# Designing a minibinder against a DUF1476 protein

A lone phenylalanine is the only aromatic residue in this site on the DUF1476 domain-containing protein from Micavibrio aeruginosavorus. It sits on a helix among charged side chains, near a short loop bearing a leucine and two acids.

Target sequence: MSNINDREKAFETKYALDQEVMFRIEARAAKLFGLWLAEQAGMSSEDASKYAAGVVSANLDEPGFEDVKRAVRPLIAEKSLPVTEHMMDTQIDHFMEIARVQITEEKK

Starting binder, 86 residues: SEERRRELEDRLLRLAYEARRSARRAGAPADARRAARQVLKFVAALFPDEPPSVSDRDIREALDRLARLMPSLRRRVEEIIRVMDR

This is the structural model for those sequences.
């Protein structure tokens, strides 16, 4: 039966699955971005991992990466890192593409 | 042990997605949002393939708190705990 209710249910199911995959891509990208920024700040490998985990957890409240950018601005200011808002956007886009490839090539 | 770890990662990611989705809905209590954030932090500790920075005890405490604050997630939390106990 292909009526409006069947189409709406199929669309909602596909939309939910697409959002879960996008969530995984976003989480991976946020971690990679946090690790990159921690390296700019000269952190040890252990400290970098802890920092990146905090960055991933910040991407909870708002769509996109505004929570992530807000969370990392204190580090940029404290360490006087040469990282602009444009550079953050550029690096986030870069890591989103890397994450997309990694997630889609990981077998389940 | 690698298979168990990947199963835990997959289940934790799915739980984190559902917790974030629930926490973004209007009226989510601050404690529930904090519990969801902690689950996201555990997921981040598993990616990339690095030793976890948190103990199983810490993970269980956060999962129990999340299940109390978001009862709709209790079944998923219980499934994860069963995998952890294998």
């Amino acid at each position: 039966m292909s009526n409006i209710n069947d189409r709406e249910k199929a669309f909602e199911t596909k939309y939910a699955l697409d959002q879960e995959v996008m969530f995984r891509i976003e989480a991976r990208a946020a971690k990679l971005f946090g690790l990159w920024l921690a390296e700019q700040a000269g952190m040890s490998s252990e400290d970098a991992s802890k920092y990146a985990a905090g960055v991933v957890s910040a991407n909870l409240d708002e769509p996109g990466f505004e929570d992530v950018k807000r969370a990392v601005r204190p580090l940029i200011a404290e360490k006087s890192l040469p990282v602009t808002e444009h550079m953050m956007d550029t690096q986030i886009d870069h890591f989103m593409e890397i994450a997309r490839v990694q997630i889609t090539e990981e077998k389940k | 042990s690698e298979e168990r770890r990947r199963e835990l990662e997959d289940r934790l990611l799915r739980l984190a997605y559902e917790a974030r989705r629930s926490a973004r809905r209007a009226g989510a209590p601050a404690d529930a949002r904090r519990a969801a954030r902690q689950v996201l932090k555990f997921v981040a500790a598993l990616f990339p393939d690095e030793p976890p920075s948190v103990s199983d005890r810490d993970i269980r405490e956060a999962l129990d708190r999340l299940a109390r604050l978001m009862p709709s997630l209790r079944r998923r939390v219980e499934e994860i705990i069963r995998v952890m106990d294998r």

Every structure and outcome here is a computed prediction, not an experimental measurement. Edits always refer to the binder, and each trial is compared with the working design, the best so far. The starting binder has no reliably predicted placement on the target, so its contacts are unknown.

## The binder's first two helices and the loop after them

Trial 1 makes R37K in helix 2, exchanging one positive side chain for another. Predicted binding is essentially unchanged. The placement remains uncertain, and the starting sequence stays as the working design.

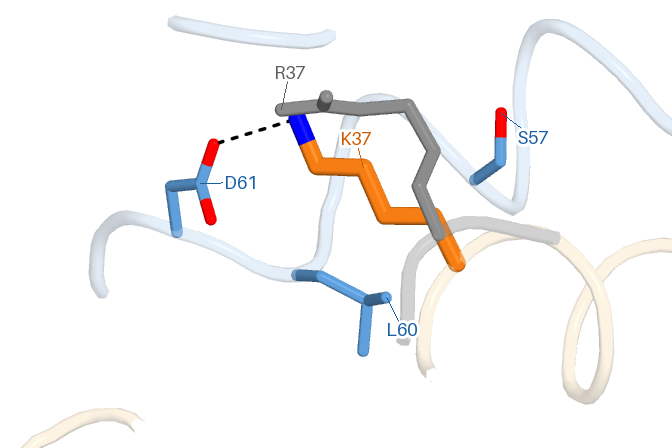
R37K near target S57, L60 and D61, with the old side chain gray, the new one orange and target residues blue. Here and below, any dashes link polar atoms that lie close in one sampled model; a bond that most other predictions lack is treated as absent in the text.

Trial 2 makes R6V/A16L/R20T/R24N, removing three arginines from helix 1 and enlarging an alanine. The set is expected to hurt. With neither version docked convincingly, there are no contacts to explain why.

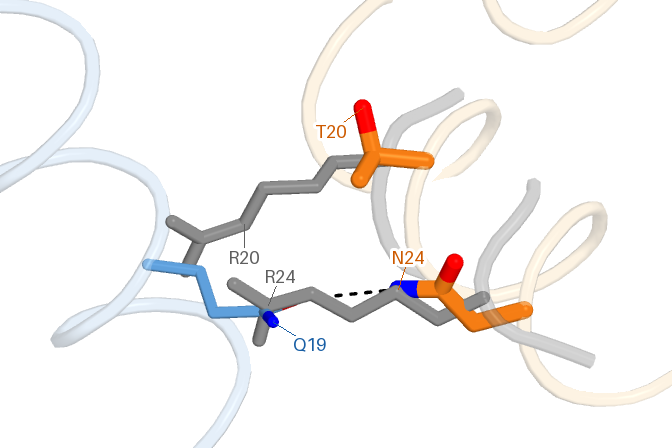
R20T and R24N near target Q19, with the old binder laid onto the new pose.

Trial 3, R20F/A44K, puts an aromatic ring on helix 1 and a positive charge on helix 2. This variant is expected to be a weaker binder. Its position is also unresolved, leaving the cause open.

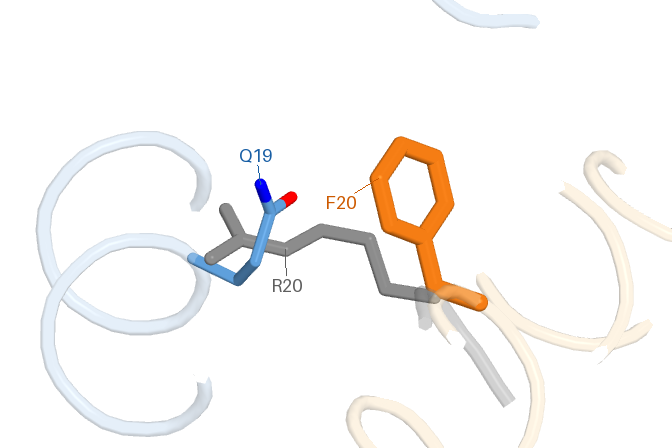
R20F near target Q19, with the old binder laid onto the new pose.

Trial 4 combines R24Y in helix 1 with L46V in helix 2. Predicted binding is reduced, again without a dependable structure to interpret.

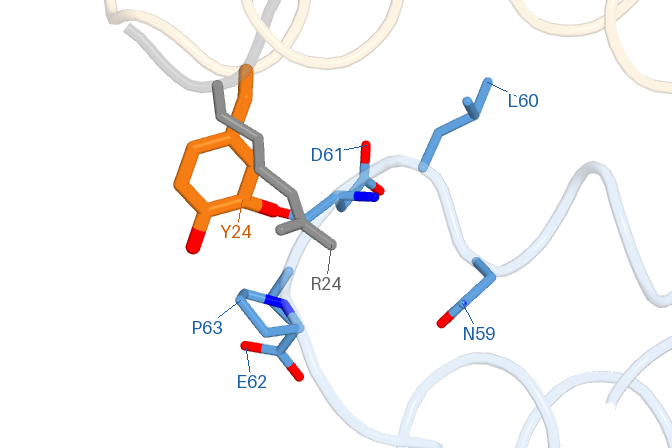
R24Y beside the target loop from N59 to P63.

Trial 5, L13Y/F47V, adds a ring on helix 1 and removes one from the loop after helix 2. Predicted binding is greatly improved, and this becomes the working design. The binder now has a defined placement, with Y13 against target R24 and V47 making no lasting contact. The tyrosine may add useful surface, or the phenylalanine may have been in the way; the pair cannot be separated.

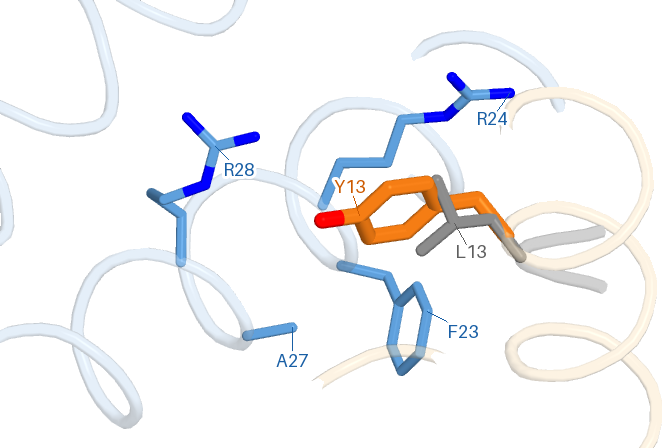
L13Y with target F23, R24, A27 and R28.

## Around the target's F23 and acidic loop

Trial 6 makes R20F/R33E. Binder R20 lies against target F23 and L60, forms a salt bridge with E26 and hydrogen-bonds to the N59 backbone, while binder R33 pairs with target D61. The edits are predicted to destabilize the complex severely. The defined placement disappears, plausibly because phenylalanine cannot supply arginine's polar bonds and glutamate would repel target D61.

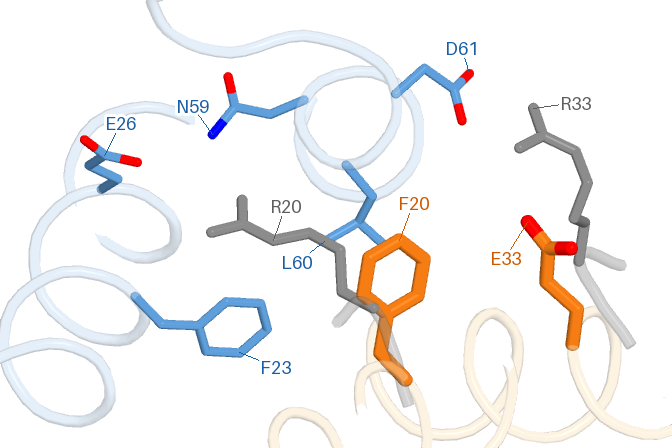
R20F and R33E with target F23, E26, N59, L60 and D61.

Trial 7 makes R6Q/R20Y/R24E/K41S. Besides R20, this replaces binder R24, which hydrogen-bonds to the backbone of target L60 and E62, and K41, which rests on target S57; R6 has no regular partner. The result is expected to be a much weaker binder. It no longer docks reliably, perhaps because both arginines lose their bonds and an acid now faces an acidic loop.

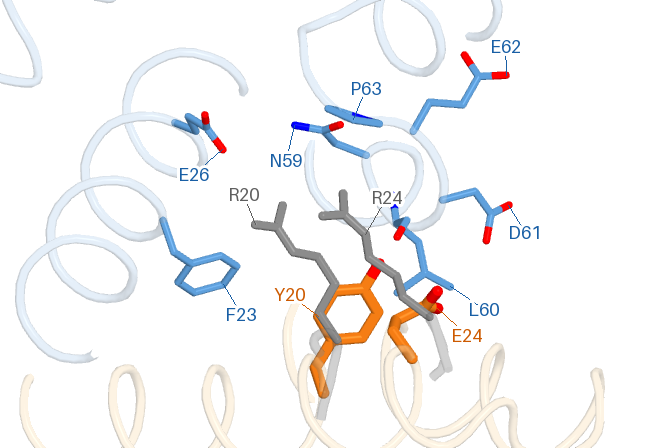
R24E and R20Y near target F23, E26 and N59 to P63, with the variant laid onto the earlier pose.

Trial 8, Y13E/R24K, changes the ring lying on target R24 and the binder arginine that holds the loop backbone. This is expected to hurt badly, and the placement becomes uncertain. Lysine keeps the charge but lacks arginine's broad array of hydrogen-bond donors, while glutamate offers less packing surface than tyrosine. Either could be responsible.

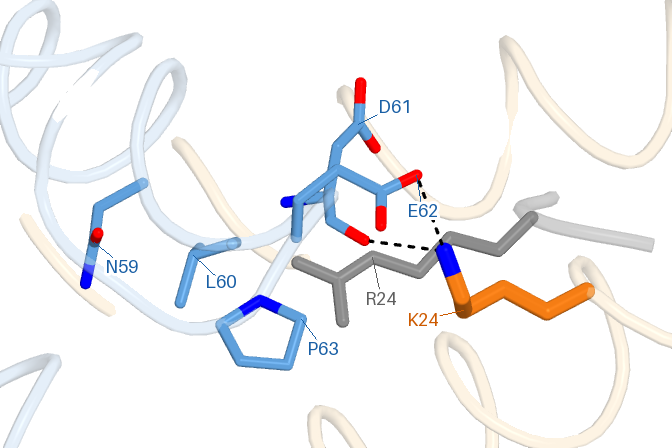
R24K beside target N59, L60, D61, E62 and P63.

Trial 9 makes Y17V/R37M. Binder Y17 hydrogen-bonds to target Q19 and covers Q19, E20 and F23, while R37 leans on target S57. Predicted binding is sharply reduced, with no clear docking left. Valine is probably too short to cover the ring's patch, and methionine removes a positive charge near the acidic loop.

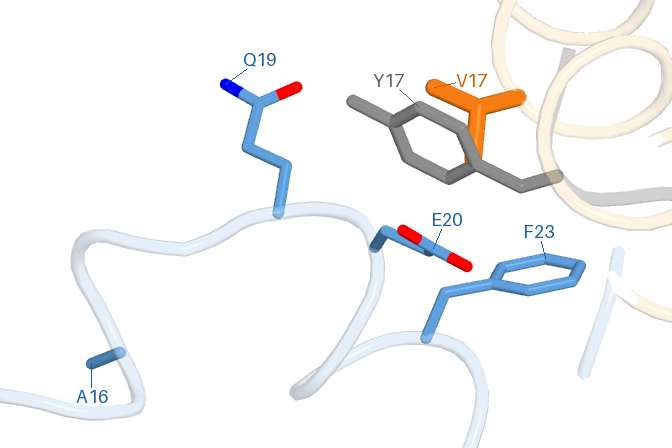
Y17V with target A16, Q19, E20 and F23.

Trial 10, Y13F/Y17F/R20S/R24Y, takes the hydroxyls off the tyrosines facing the target helix and replaces both helix 1 arginines that reach the loop. The combination is predicted to destabilize the complex greatly. No trustworthy placement survives. The arginine edits are the larger chemical changes and so the likelier culprits.

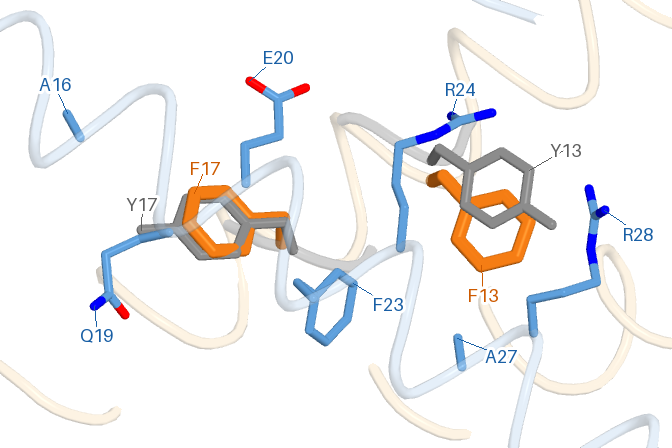
Y17F and Y13F along the target helix, including Q19, E20, F23 and R24.

Trial 11 makes E9Y/Y17F/K41G/S53V. Binder E9 and S53 have no consistent partners, Y17 bonds to target Q19 and lies over F23, and K41 touches target S57. Predicted binding is improved, and all four edits enter the working design.

F17 still covers target Q19, E20 and F23, so the hydroxyl appears dispensable. G41 only grazes target A53 and S57, Y9 and V53 make no persistent contact, and binder L46 loses a backbone hydrogen bond to target K31. These contacts don't explain the gain.

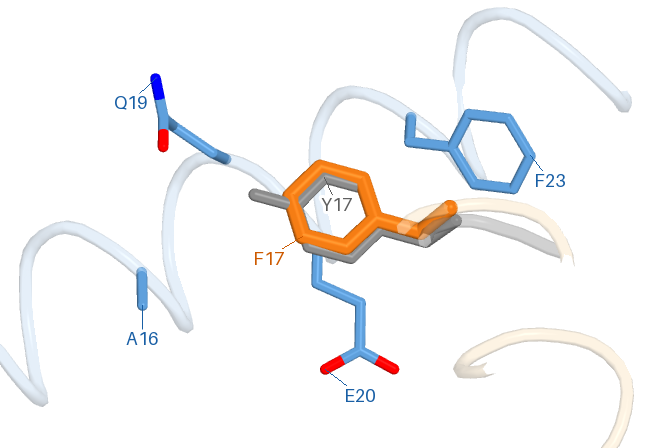
Y17F with target A16, Q19, E20 and F23.

## The central patch and its borders

Trial 12 makes L40R/A44M in helix 2. Binder L40 sits against target S57 and L60; A44 fits against target A53 and V56, with its backbone bonded to K31. This is expected to be a far weaker binder, and its placement is unresolved. A charge in a largely nonpolar patch and extra bulk in a close fit are both plausible causes.

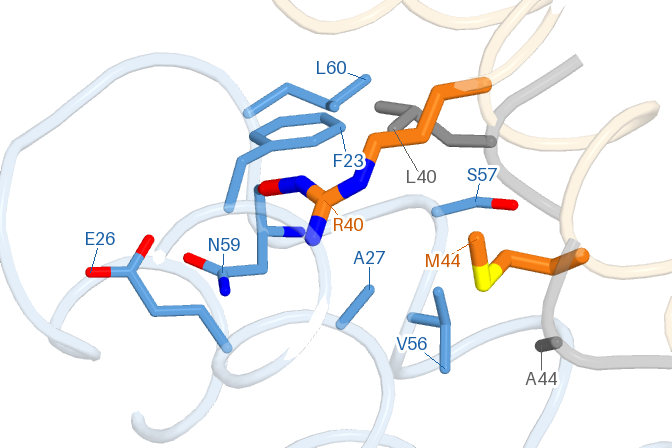
L40R and A44M with target residues including F23, V56, S57 and L60.

Trial 13 makes R24L/V47A. Binder R24 bonds to the backbone of target L60 and E62 and lies along L60 and D61, whereas V47 just brushes target K31. Predicted binding is greatly reduced.

L24 still touches target D61, but its side chain cannot hydrogen-bond; A47 still brushes K31. Binder R20 loses its salt bridge to target E26 and gains a bond to the L60 backbone. New contacts from binder L40 to target V56 and from binder E50 to target K31 evidently don't compensate. The lost arginine bonds seem the best explanation.

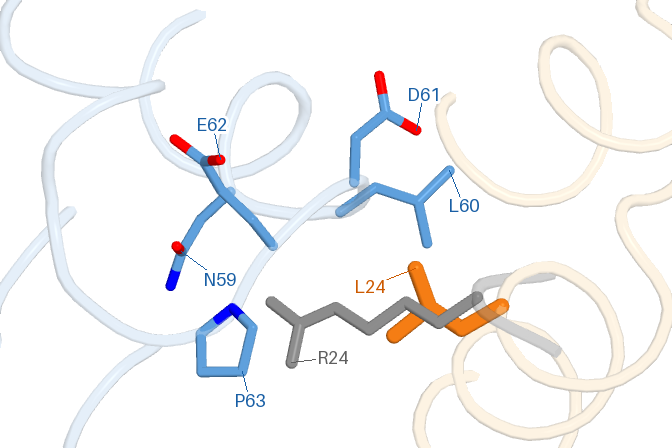
R24L beside the target loop from N59 to P63.

Trial 14, Y13R/V43K, puts positive charges in place of the ring on target R24 and a helix 2 valine with no stable target contact. The pair is expected to hurt a great deal, and the docking becomes unreliable. R13 may repel target R24, while K43 could disturb the binder's own packing.

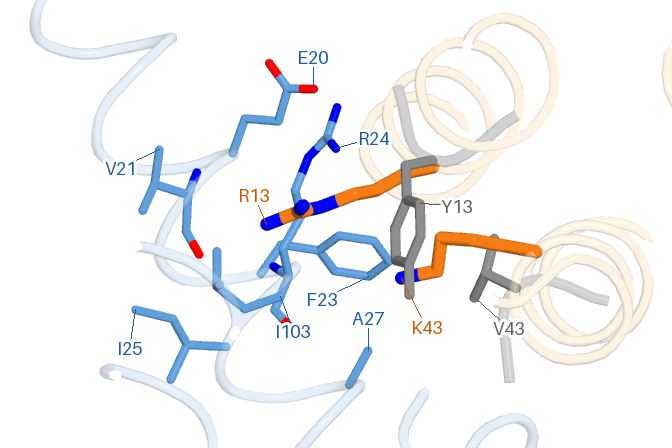
Y13R and V43K near target residues including E20, F23 and R24, with the variant laid onto the earlier pose.

Trial 15, R20H/R24Y, replaces the arginines that bond to target E26 and the loop backbone. Predicted binding is reduced. The binder shifts, and neither new residue holds a contact. Binder Y13 gains packing on target E20 and F23 and a bond to the E20 backbone, but binder A16 leaves target F23 and R37 leaves target S57. The arginines probably help fix the binder's orientation.

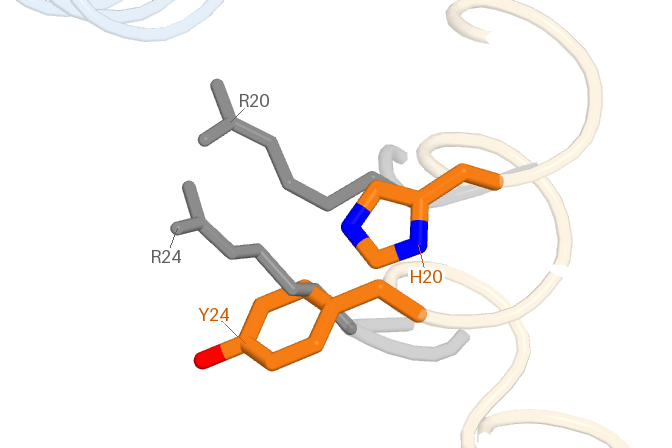
R24Y and R20H, with the old binder laid onto the new pose and no target residue close enough to draw.

Trial 16 makes A23I in helix 1, where the alanine only just reaches target L60. The edit is predicted to stabilize the complex and joins the working design. I23 now rests firmly against that leucine. The change stands alone, so it earns the credit, most likely by filling a gap with nonpolar surface.

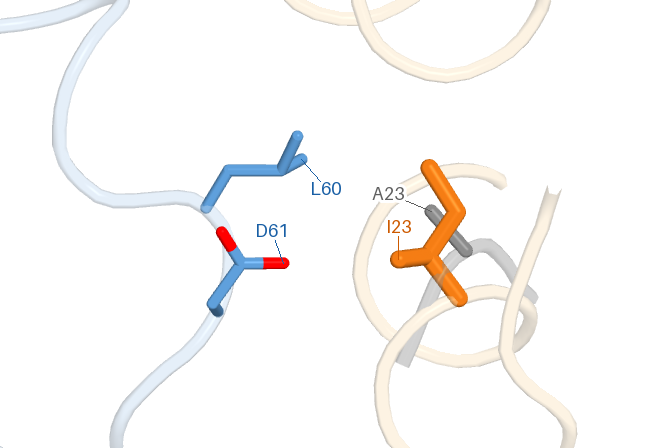
A23I beside target L60 and D61.

Trial 17 makes Y13L/D49G. Binder Y13 by now lies on both target F23 and R24, while D49, in the loop, has no steady partner. The pair is expected to help and is carried forward.

L13 keeps the same partners, and G49 has none. Glycine might ease the loop's shape, but the contacts don't reveal the cause. Since leucine was the starting residue, tyrosine is evidently unnecessary here, which hints that F47V mattered in trial 5.

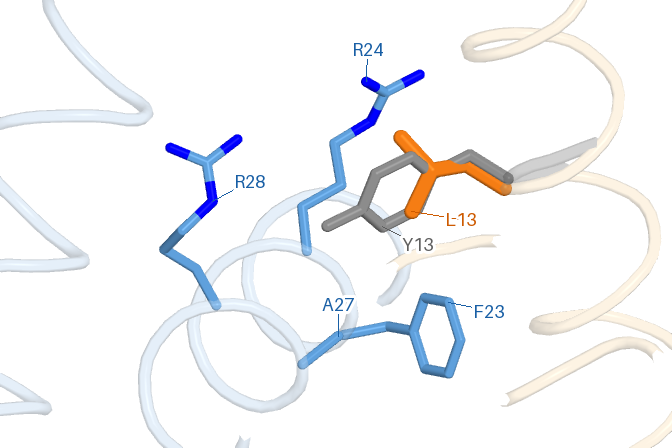
Y13L with target F23, R24, A27 and R28.

Trial 18, E50K, reverses the charge of a loop residue that forms a salt bridge with target K31. It is expected to be a weaker binder. K50 finds no lasting partner, and binder A44 and V47 also stop packing against K31. The glutamate probably holds that lysine where its neighbors can reach it.

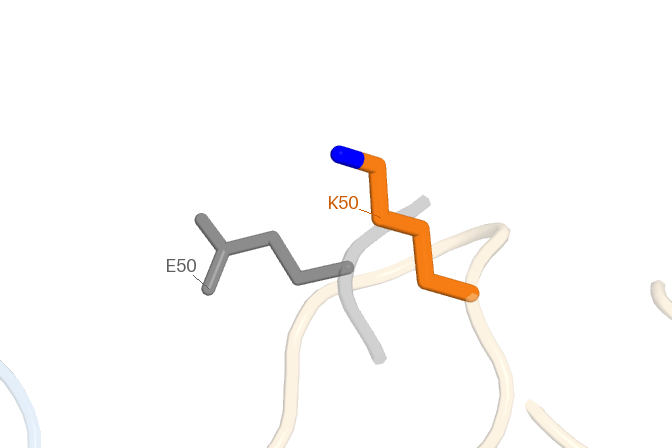
E50K, with the old binder laid onto the new pose and no target residue close enough to draw.

## The whole interface

The best design comes from trial 17 and differs from the start by E9Y/Y17F/A23I/K41G/F47V/D49G/S53V. It has a well-defined modelled interface and is expected to be a much stronger binder.

Final sequence: SEERRRELYDRLLRLAFEARRSIRRAGAPADARRAARQVLGFVAALVPGEPPVVSDRDIREALDRLARLMPSLRRRVEEIIRVMDR

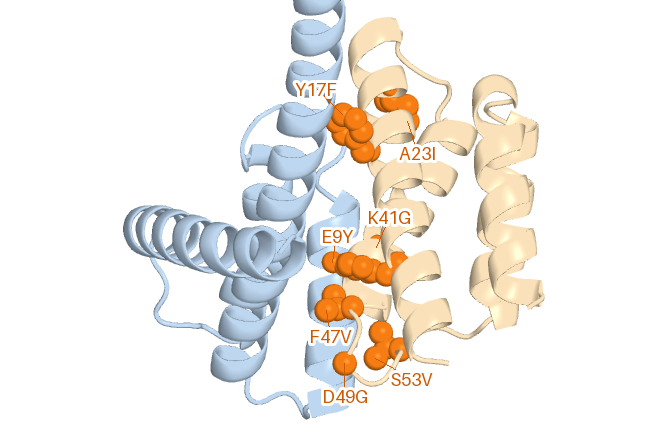
The final complex, with the target pale blue, the binder pale orange and side chains that differ from the start as orange spheres.

The predictions favor nonpolar cover for target F23 and L60. Binder L13, A16 and F17 gather around F23, I23 meets L60, and L40 touches both. Leucine or tyrosine suits position 13, an aromatic ring suits 17, and isoleucine does better than alanine at 23. Small A44 fits against target A53 and V56.

Around that core, they favor arginines at binder positions 20 and 24, reaching target E26 and the loop backbone. Every variant replacing either is predicted to bind more weakly, though each carries more than one edit. Binder R33 and R37 pair with target D61, and an acid at binder position 50 pairs with target K31. At the other edge, binder D10 and R14 form salt bridges with target R24 and E20, and Y9 hydrogen-bonds to target R28, although D10 and R14 are never varied.

The clearest thing to avoid is a positive charge at position 50. On the evidence of combined edits, the predictions also disfavor charges at 13 and 40, a short side chain at 17, bulk at 44, and acids facing the target's acidic loop.